User: The target is a recombinase from Eubacteriales: MDNQQVNWANVGLRMVQGLTTVIDAIRQLDAQEASLVMKLLGKTCMRTMKEGVGHQFGIALVETSAQLAMSEKLVVEDVLKIISSIIGRLYFTASSEEEKLLVAQLEDAVRNYQII

The starting nanobody is: QVQLVESGGGLVQPGGSLRLSCAASGFSLSSPGVHSVGWFRQAPGQGLEAVAAIIIIDNGAYYADSVKGRFTISRDNSKNTLYLQMNSLRAEDTAVYYCAATLGYGGFSVRYIDYWGQGTLVTVSS

Backbone model:
């Protein structure tokens, strides 16, 4: 019981921290590192959350990481827009207040990089 | 100045159809600076709910589960107009419908919507 309540708070924080690491790698123009970190984050999301928006986010990240691994170039703006579109789609599938808050936190992480 | 102007709301019986329009001015709905365009609704006593959106980068249409299969979002770039075709309407679809647009890397959460229309009322009643 206590682990489930702690898990939601910790899951949200860890997902935002992981996404920030992915975005940092993208901005450093390191496509192989961005792909690797994105894949690890995606697999962690899928393993930690067996269903819902967290699981779907994980699937989409793993799929995107494979595309990055095959890319000869990295266009920062295009990759950030793809990540933003993944998060935007999750808004339409969030069913609980916890899921809606998670999606909002992920949107915050991407939007904050837009300003910079 | 950017404006979004909705039209097409009204009273309709359950099972009926309506088409909402949203005329955009001051920007192009297909501009590369636009992240998404779409529709929200607010039923009496409820918060805002995302209904449907087009995400520009993937040109994909996305729907809330409650409207999937019944509503279709589309746009006509020559008229700079967004549409929501609403079929098989139910009483629970009664709401004020708002056209919305997000620029840049913004998501489709309410707090990141950059432009809102004024809303058009849809009432589904026997």
């Amino acid at each position: 019981m206590d682990n489930q309540q702690v898990n939601w708070a910790n899951v949200g924080l860890r997902m935002v921290q992981g996404l920030t690491t992915v975005i940092d790698a993208i901005r450093q123009l390191d496509a192989q590192e961005a792909s690797l970190v994105m894949k690890l984050l995606g697999k962690t999301c899928m393993r930690t959350m067996k269903e819902g928006v967290g699981h779907q986010f994980g699937i989409a990240l793993v799929e995107t990481s494979a595309q990055l691994a095959m890319s000869e170039k990295l266009v920062v703006e295009d990759v950030l827009k793809i990540i933003s579109s993944i998060i935007g789609r999750l808004y339409f599938t969030a069913s609980s207040e916890e899921e809606k808050l998670l999606v909002a936190q992920l949107e915050d992480a991407v939007r904050n990089y837009q300003i910079i | 100045q950017v404006q979004l102007v909705e039209s097409g709301g009204g009273l309709v019986q359950p099972g009926g159809s309506l088409r909402l329009s949203c005329a955009a001015s001051g920007f192009s709905l297909s501009s590369p600076g636009v992240h998404s365009v779409g529709w929200f609704r607010q039923a009496p006593g409820q918060g805002l709910e995302a209904v449907a959106a087009i995400i520009i980068i993937d040109n994909g249409a996305y729907y809330a589960d409650s409207v999937k299969g019944r509503f279709t979002i589309s746009r006509d770039n020559s008229k700079n107009t967004l549409y929501l075709q609403m079929n098989s309407l139910r009483a629970e679809d009664t709401a004020v419908y708002y056209c919305a647009a997000t620029l840049g890397y913004g998501g489709f959460s309410v707090r990141y919507i950059d432009y809102w229309g004024q809303g058009t009322l849809v009432t589904v009643s026997s």

Where do they meet?

Expert: On a helical surface running from target Glu77 to Phe92 and from Ala104 to Gln114. A nonpolar patch at Gly88, Tyr91 and Phe92 lies among charged residues, including Lys81, Arg89, Glu107, Asp108 and Arg111. All three of the nanobody's binding loops, the CDRs, take part, along with its framework residue Ala50. Numbering is sequential along each chain, with no antibody scheme. Every structure and outcome here comes from a computed prediction rather than an experiment. Each variant is compared with the baseline, the best design so far.

User: What does Y105N do in CDR3?

Expert: Y105N is predicted to bind worse. Binder Tyr105 rests against target Leu80, Lys81 and Gln114, and has backbone hydrogen bonds with Ser84 and Gln114. With asparagine, the nanobody cannot be placed reliably. This short amide may lack the reach to cover that surface. Tyrosine stays.

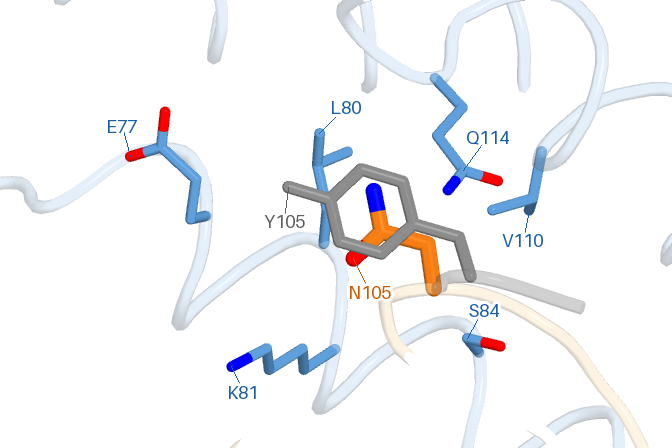
Y105N is shown with the old side chain in gray, the new one in orange and target residues, including Leu80, Lys81 and Gln114, in blue. Only one of the repeated predictions is pictured each time, with dashes for its possible hydrogen bonds; the description keeps to bonds found in a majority of the models.

User: And R111Q, in the same loop?

Expert: R111Q is favored by the calculation and becomes the baseline. Binder Arg111 forms a salt bridge with target Asp108, which glutamine only grazes. However, binder Gly106 gains a backbone hydrogen bond to the target's own Arg111, and binder Phe108 gains contact with target Gly88 and Tyr91. Giving up the charge pair may let the loop settle more closely elsewhere.

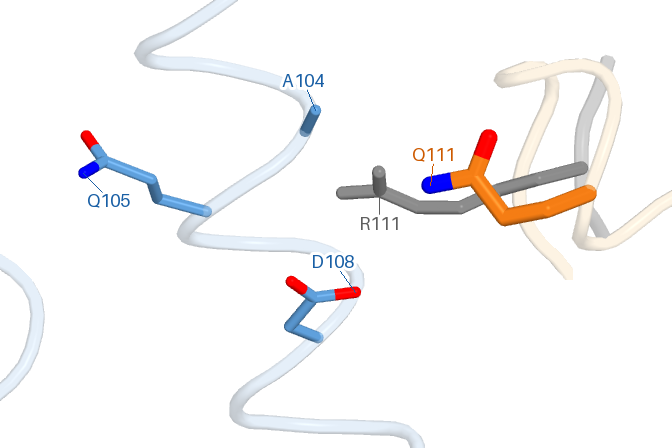
R111Q is shown beside target Ala104, Gln105 and Asp108.

User: How does D114E fare?

Expert: Predicted affinity decreases with D114E. In CDR3, binder Asp114 makes a salt bridge with target Arg111. Glutamate hardly meets that arginine, and the hydrogen bond from binder Gly106 disappears too. The charge is unchanged, so the extra length probably upsets the geometry. Aspartate is kept.

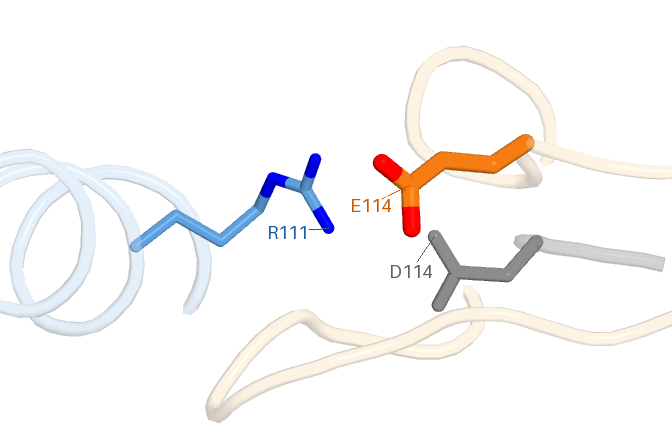
D114E is shown with target Arg111.

User: What about G106D?

Expert: G106D is strongly disfavored by the calculation and is dropped. The baseline's backbone hydrogen bond to target Arg111 holds this part of CDR3 near the surface, while the variant has no dependable binding arrangement. The loop may need glycine's small size or flexibility, even with a positive charge nearby.

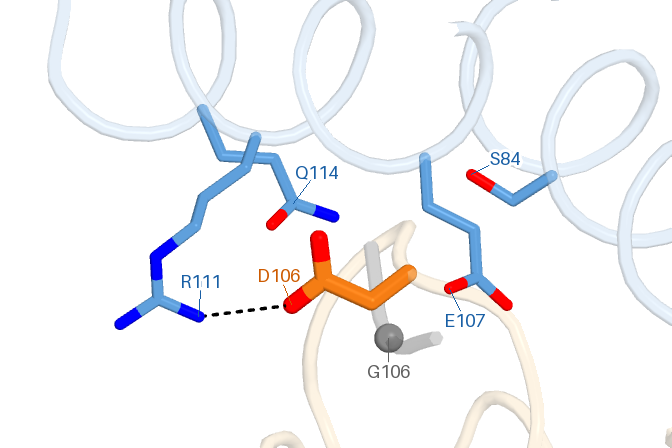
G106D appears among target Ser84, Glu107, Arg111 and Gln114.

User: What happens with F108E?

Expert: The modelled interface deteriorates sharply with F108E. Binder Phe108 lays its ring against target Gly88, Tyr91 and Phe92 and has a backbone hydrogen bond to Glu107. The variant's contacts are uncertain, but glutamate would put a charge on a nonpolar patch beside another acid, a likely reason for the loss. Phenylalanine remains.

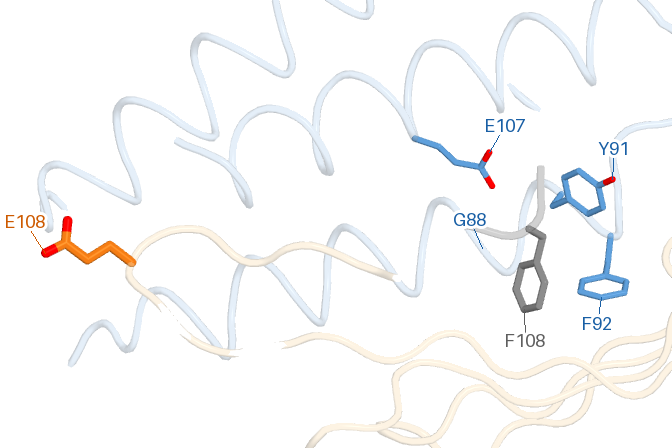
F108E is laid onto the baseline's pose beside target Gly88, Tyr91, Phe92 and Glu107.

User: Moving to CDR2, what does I55L do?

Expert: I55L is predicted to be deleterious and is set aside. Binder Ile55 fits against target Ser85, Gly88 and Arg89, whereas leucine only brushes the last two. Binder Gly106 also loses its hydrogen bond, and Phe108 its contact with target Gly88. The two side chains are the same size, which suggests that the position of the branch matters.

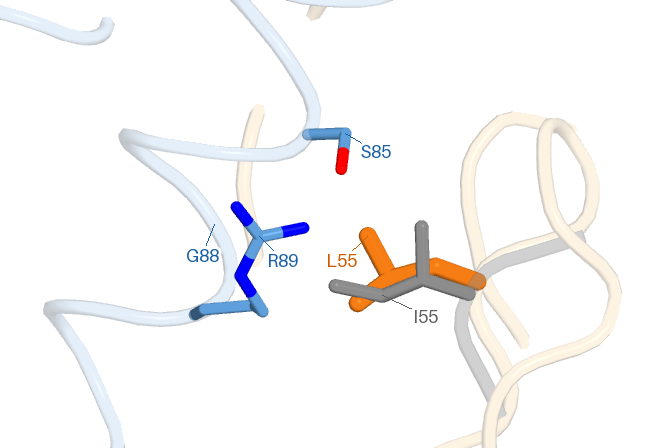
I55L is shown against target Ser85, Gly88 and Arg89.

User: And I55Q?

Expert: I55Q is predicted to bind far worse. In place of isoleucine's close fit against the helix, the prediction offers no trustworthy placement. Glutamine changes both shape and polarity, which may explain why it costs more than leucine. Isoleucine stays.

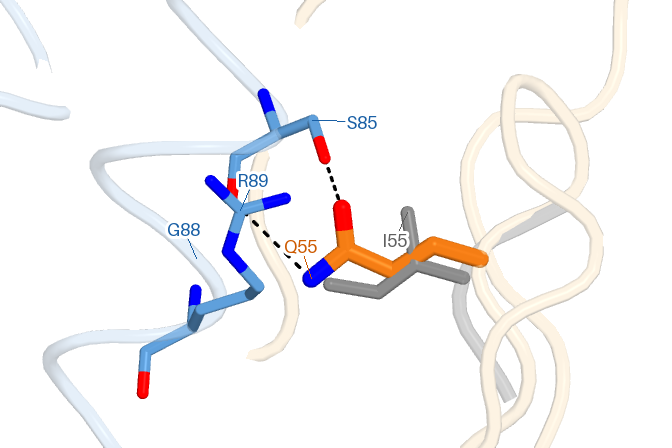
I55Q is shown near target Ser85, Gly88 and Arg89.

User: What about I57F, nearby?

Expert: Predicted affinity increases with I57F, making it the new baseline. Binder Ile57 contacts target Lys81, while phenylalanine reaches both Lys81 and Ile82. Binder Tyr105 also picks up target Tyr113. The larger ring plausibly covers more nonpolar surface, including the lysine's hydrocarbon stem.

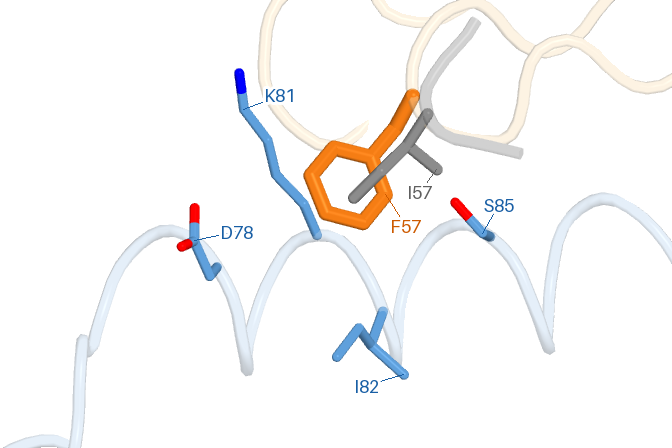
I57F appears with target Asp78, Lys81, Ile82 and Ser85.

User: Back in CDR3, how does S109D compare?

Expert: S109D is predicted to be strongly deleterious. Binder Ser109 hydrogen-bonds to target Glu107 through both backbone and side chain. With aspartate, no reliable complex emerges. Replacing a hydroxyl donor with a negative charge probably repels the glutamate, and serine is retained.

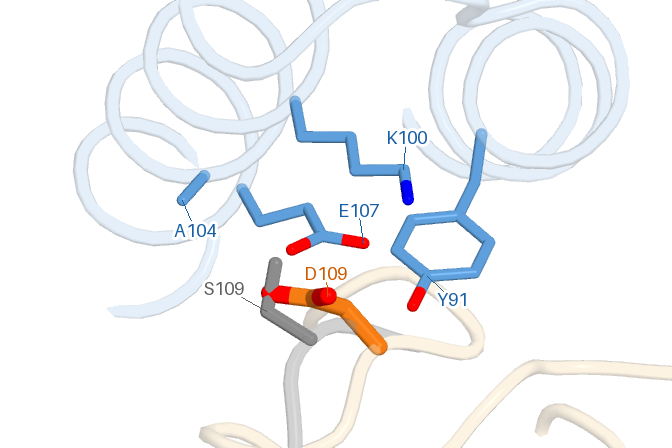
S109D is overlaid on the baseline's pose near target Tyr91, Lys100, Ala104 and Glu107.

User: What does L103K change?

Expert: L103K is disfavored by the calculation and is not kept. Binder Leu103, in CDR3, skims target Arg111 and Gln114, and lysine skims only Gln114. Elsewhere, binder Tyr105 gains backbone hydrogen bonds with those two residues, and binder Gly106 gains one with target Ser84. But binder Pro32 and His35 each lose a hydrogen bond, to target Lys81 and Ser84 respectively, and Tyr105 leaves target Tyr113. The cost may therefore be indirect, through a loosened CDR1.

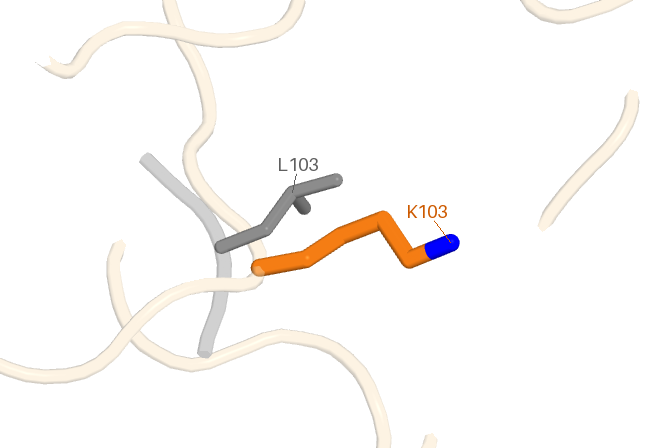
L103K is shown with no target residue close enough to draw.

User: What is the result for Y105Q?

Expert: Y105Q is predicted to be roughly neutral, and the baseline keeps tyrosine. Binder Tyr105 now lies against target Leu80, Lys81, Val110, Tyr113 and Gln114. Glutamine retains only Val110, but binder Thr102 and the backbone at Leu103 gain hydrogen bonds to target Arg111, which may compensate. Glutamine's extra length could explain the difference from asparagine, though those variants have different baselines.

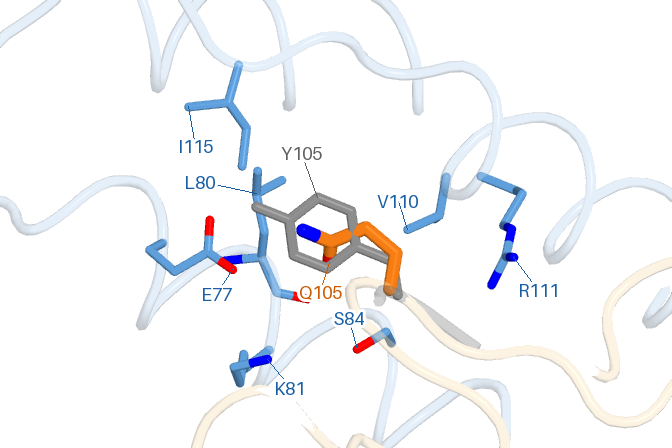
Y105Q is shown among target Leu80, Lys81, Val110 and Arg111.

User: And G107D?

Expert: Predicted affinity decreases steeply with G107D, so glycine stays. Binder Gly107 makes only glancing contact with target Glu107, yet the variant cannot be positioned with confidence. Aspartate may crowd this stretch of CDR3, strain its backbone or repel the glutamate.

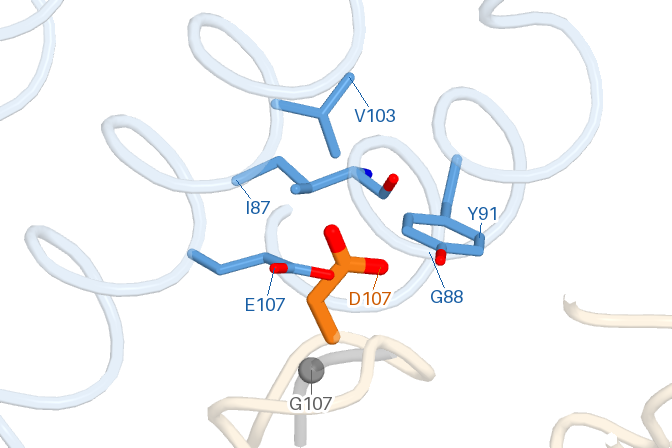
G107D is laid onto the baseline's pose near target Ile87, Gly88, Tyr91, Val103 and Glu107.

User: How about S109H?

Expert: S109H is heavily disfavored by the calculation and is discarded. Serine's hydrogen bonds to target Glu107 give way to an uncertain arrangement. Histidine can donate a hydrogen bond, but its ring is probably too bulky. Together with S109D, this suggests the position needs a small donor.

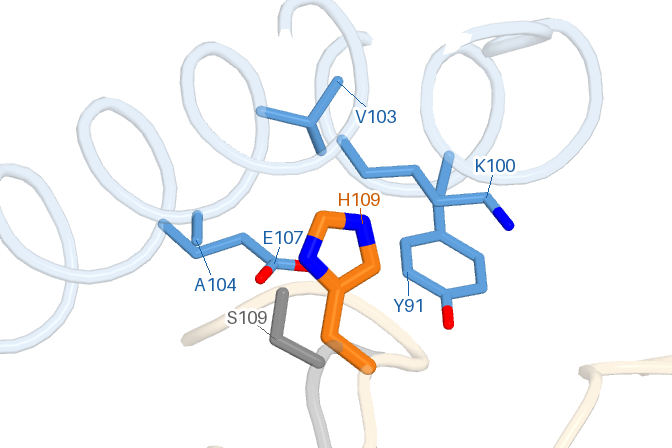
S109H is superimposed on the baseline's pose beside target Tyr91, Val103, Ala104 and Glu107.

User: What does G33N do in CDR1?

Expert: G33N is predicted to be beneficial and joins the baseline. Neither glycine nor asparagine holds a consistent contact with the target here, so the contacts do not explain the gain.

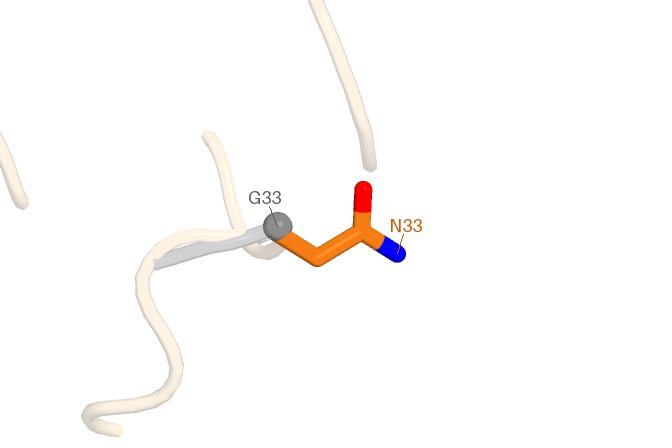
G33N is shown without target residues, none being near enough to draw.

User: And F57L, in CDR2?

Expert: The modelled interface deteriorates with F57L, so phenylalanine stays. Leucine still meets target Lys81 and Ile82, and binder Ile55 even gains contact with target Arg89. These contacts leave the loss unexplained, although a broad ring may cover the spot better than either leucine or isoleucine.

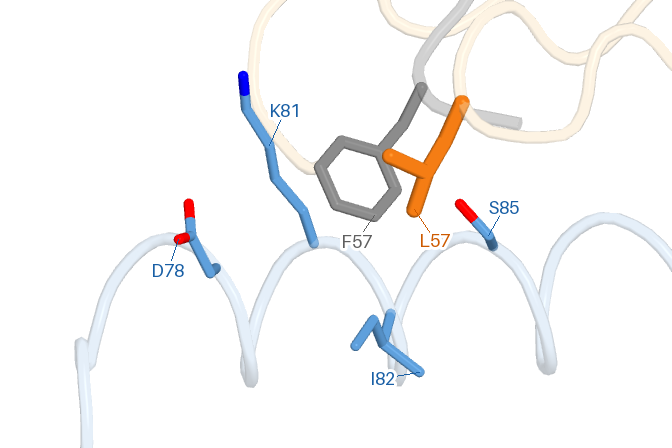
F57L appears beside target Asp78, Lys81, Ile82 and Ser85.

User: Which design is best overall?

Expert: The one carrying R111Q+I57F+G33N. It is predicted to bind far better than the start, with moderate confidence in its modelled interface.

Its sequence is: QVQLVESGGGLVQPGGSLRLSCAASGFSLSSPNVHSVGWFRQAPGQGLEAVAAIIIFDNGAYYADSVKGRFTISRDNSKNTLYLQMNSLRAEDTAVYYCAATLGYGGFSVQYIDYWGQGTLVTVSS

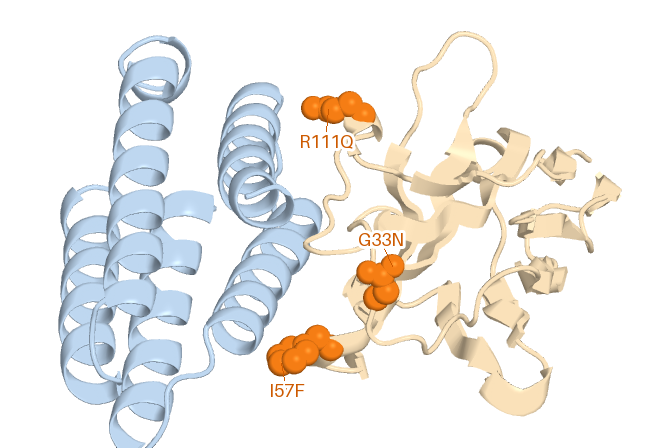
The final complex shows the target in pale blue and the binder in pale orange, with the side chains changed by R111Q+I57F+G33N as orange spheres.

User: What does this target want from a binder?

Expert: The predictions favor nonpolar cover for the area around target Gly88, Tyr91 and Phe92. That means a ring at binder position 108 and isoleucine at 55, supported by Ala50, Ala53 and Tyr62. Phenylalanine at binder position 57 suits target Lys81 and Ile82, while position 105 accepts tyrosine or glutamine.

For the polar surface, they favor a small donor, binder Ser109, facing target Glu107, and a short acid, binder Asp114, near target Arg111. Binder His35, Asp58 and Tyr112 also bond with target Ser84, Arg89 and Asp108 respectively, though no variant tests them. Away from the close contacts, the preferred binder residues are Asn33, Leu103 and Gln111, the last despite giving up a salt bridge.

Above all, the predictions favor keeping binder Gly106 and Gly107, and avoiding acidic side chains at binder positions 106 to 109, bulk at 109 and a polar replacement at 55.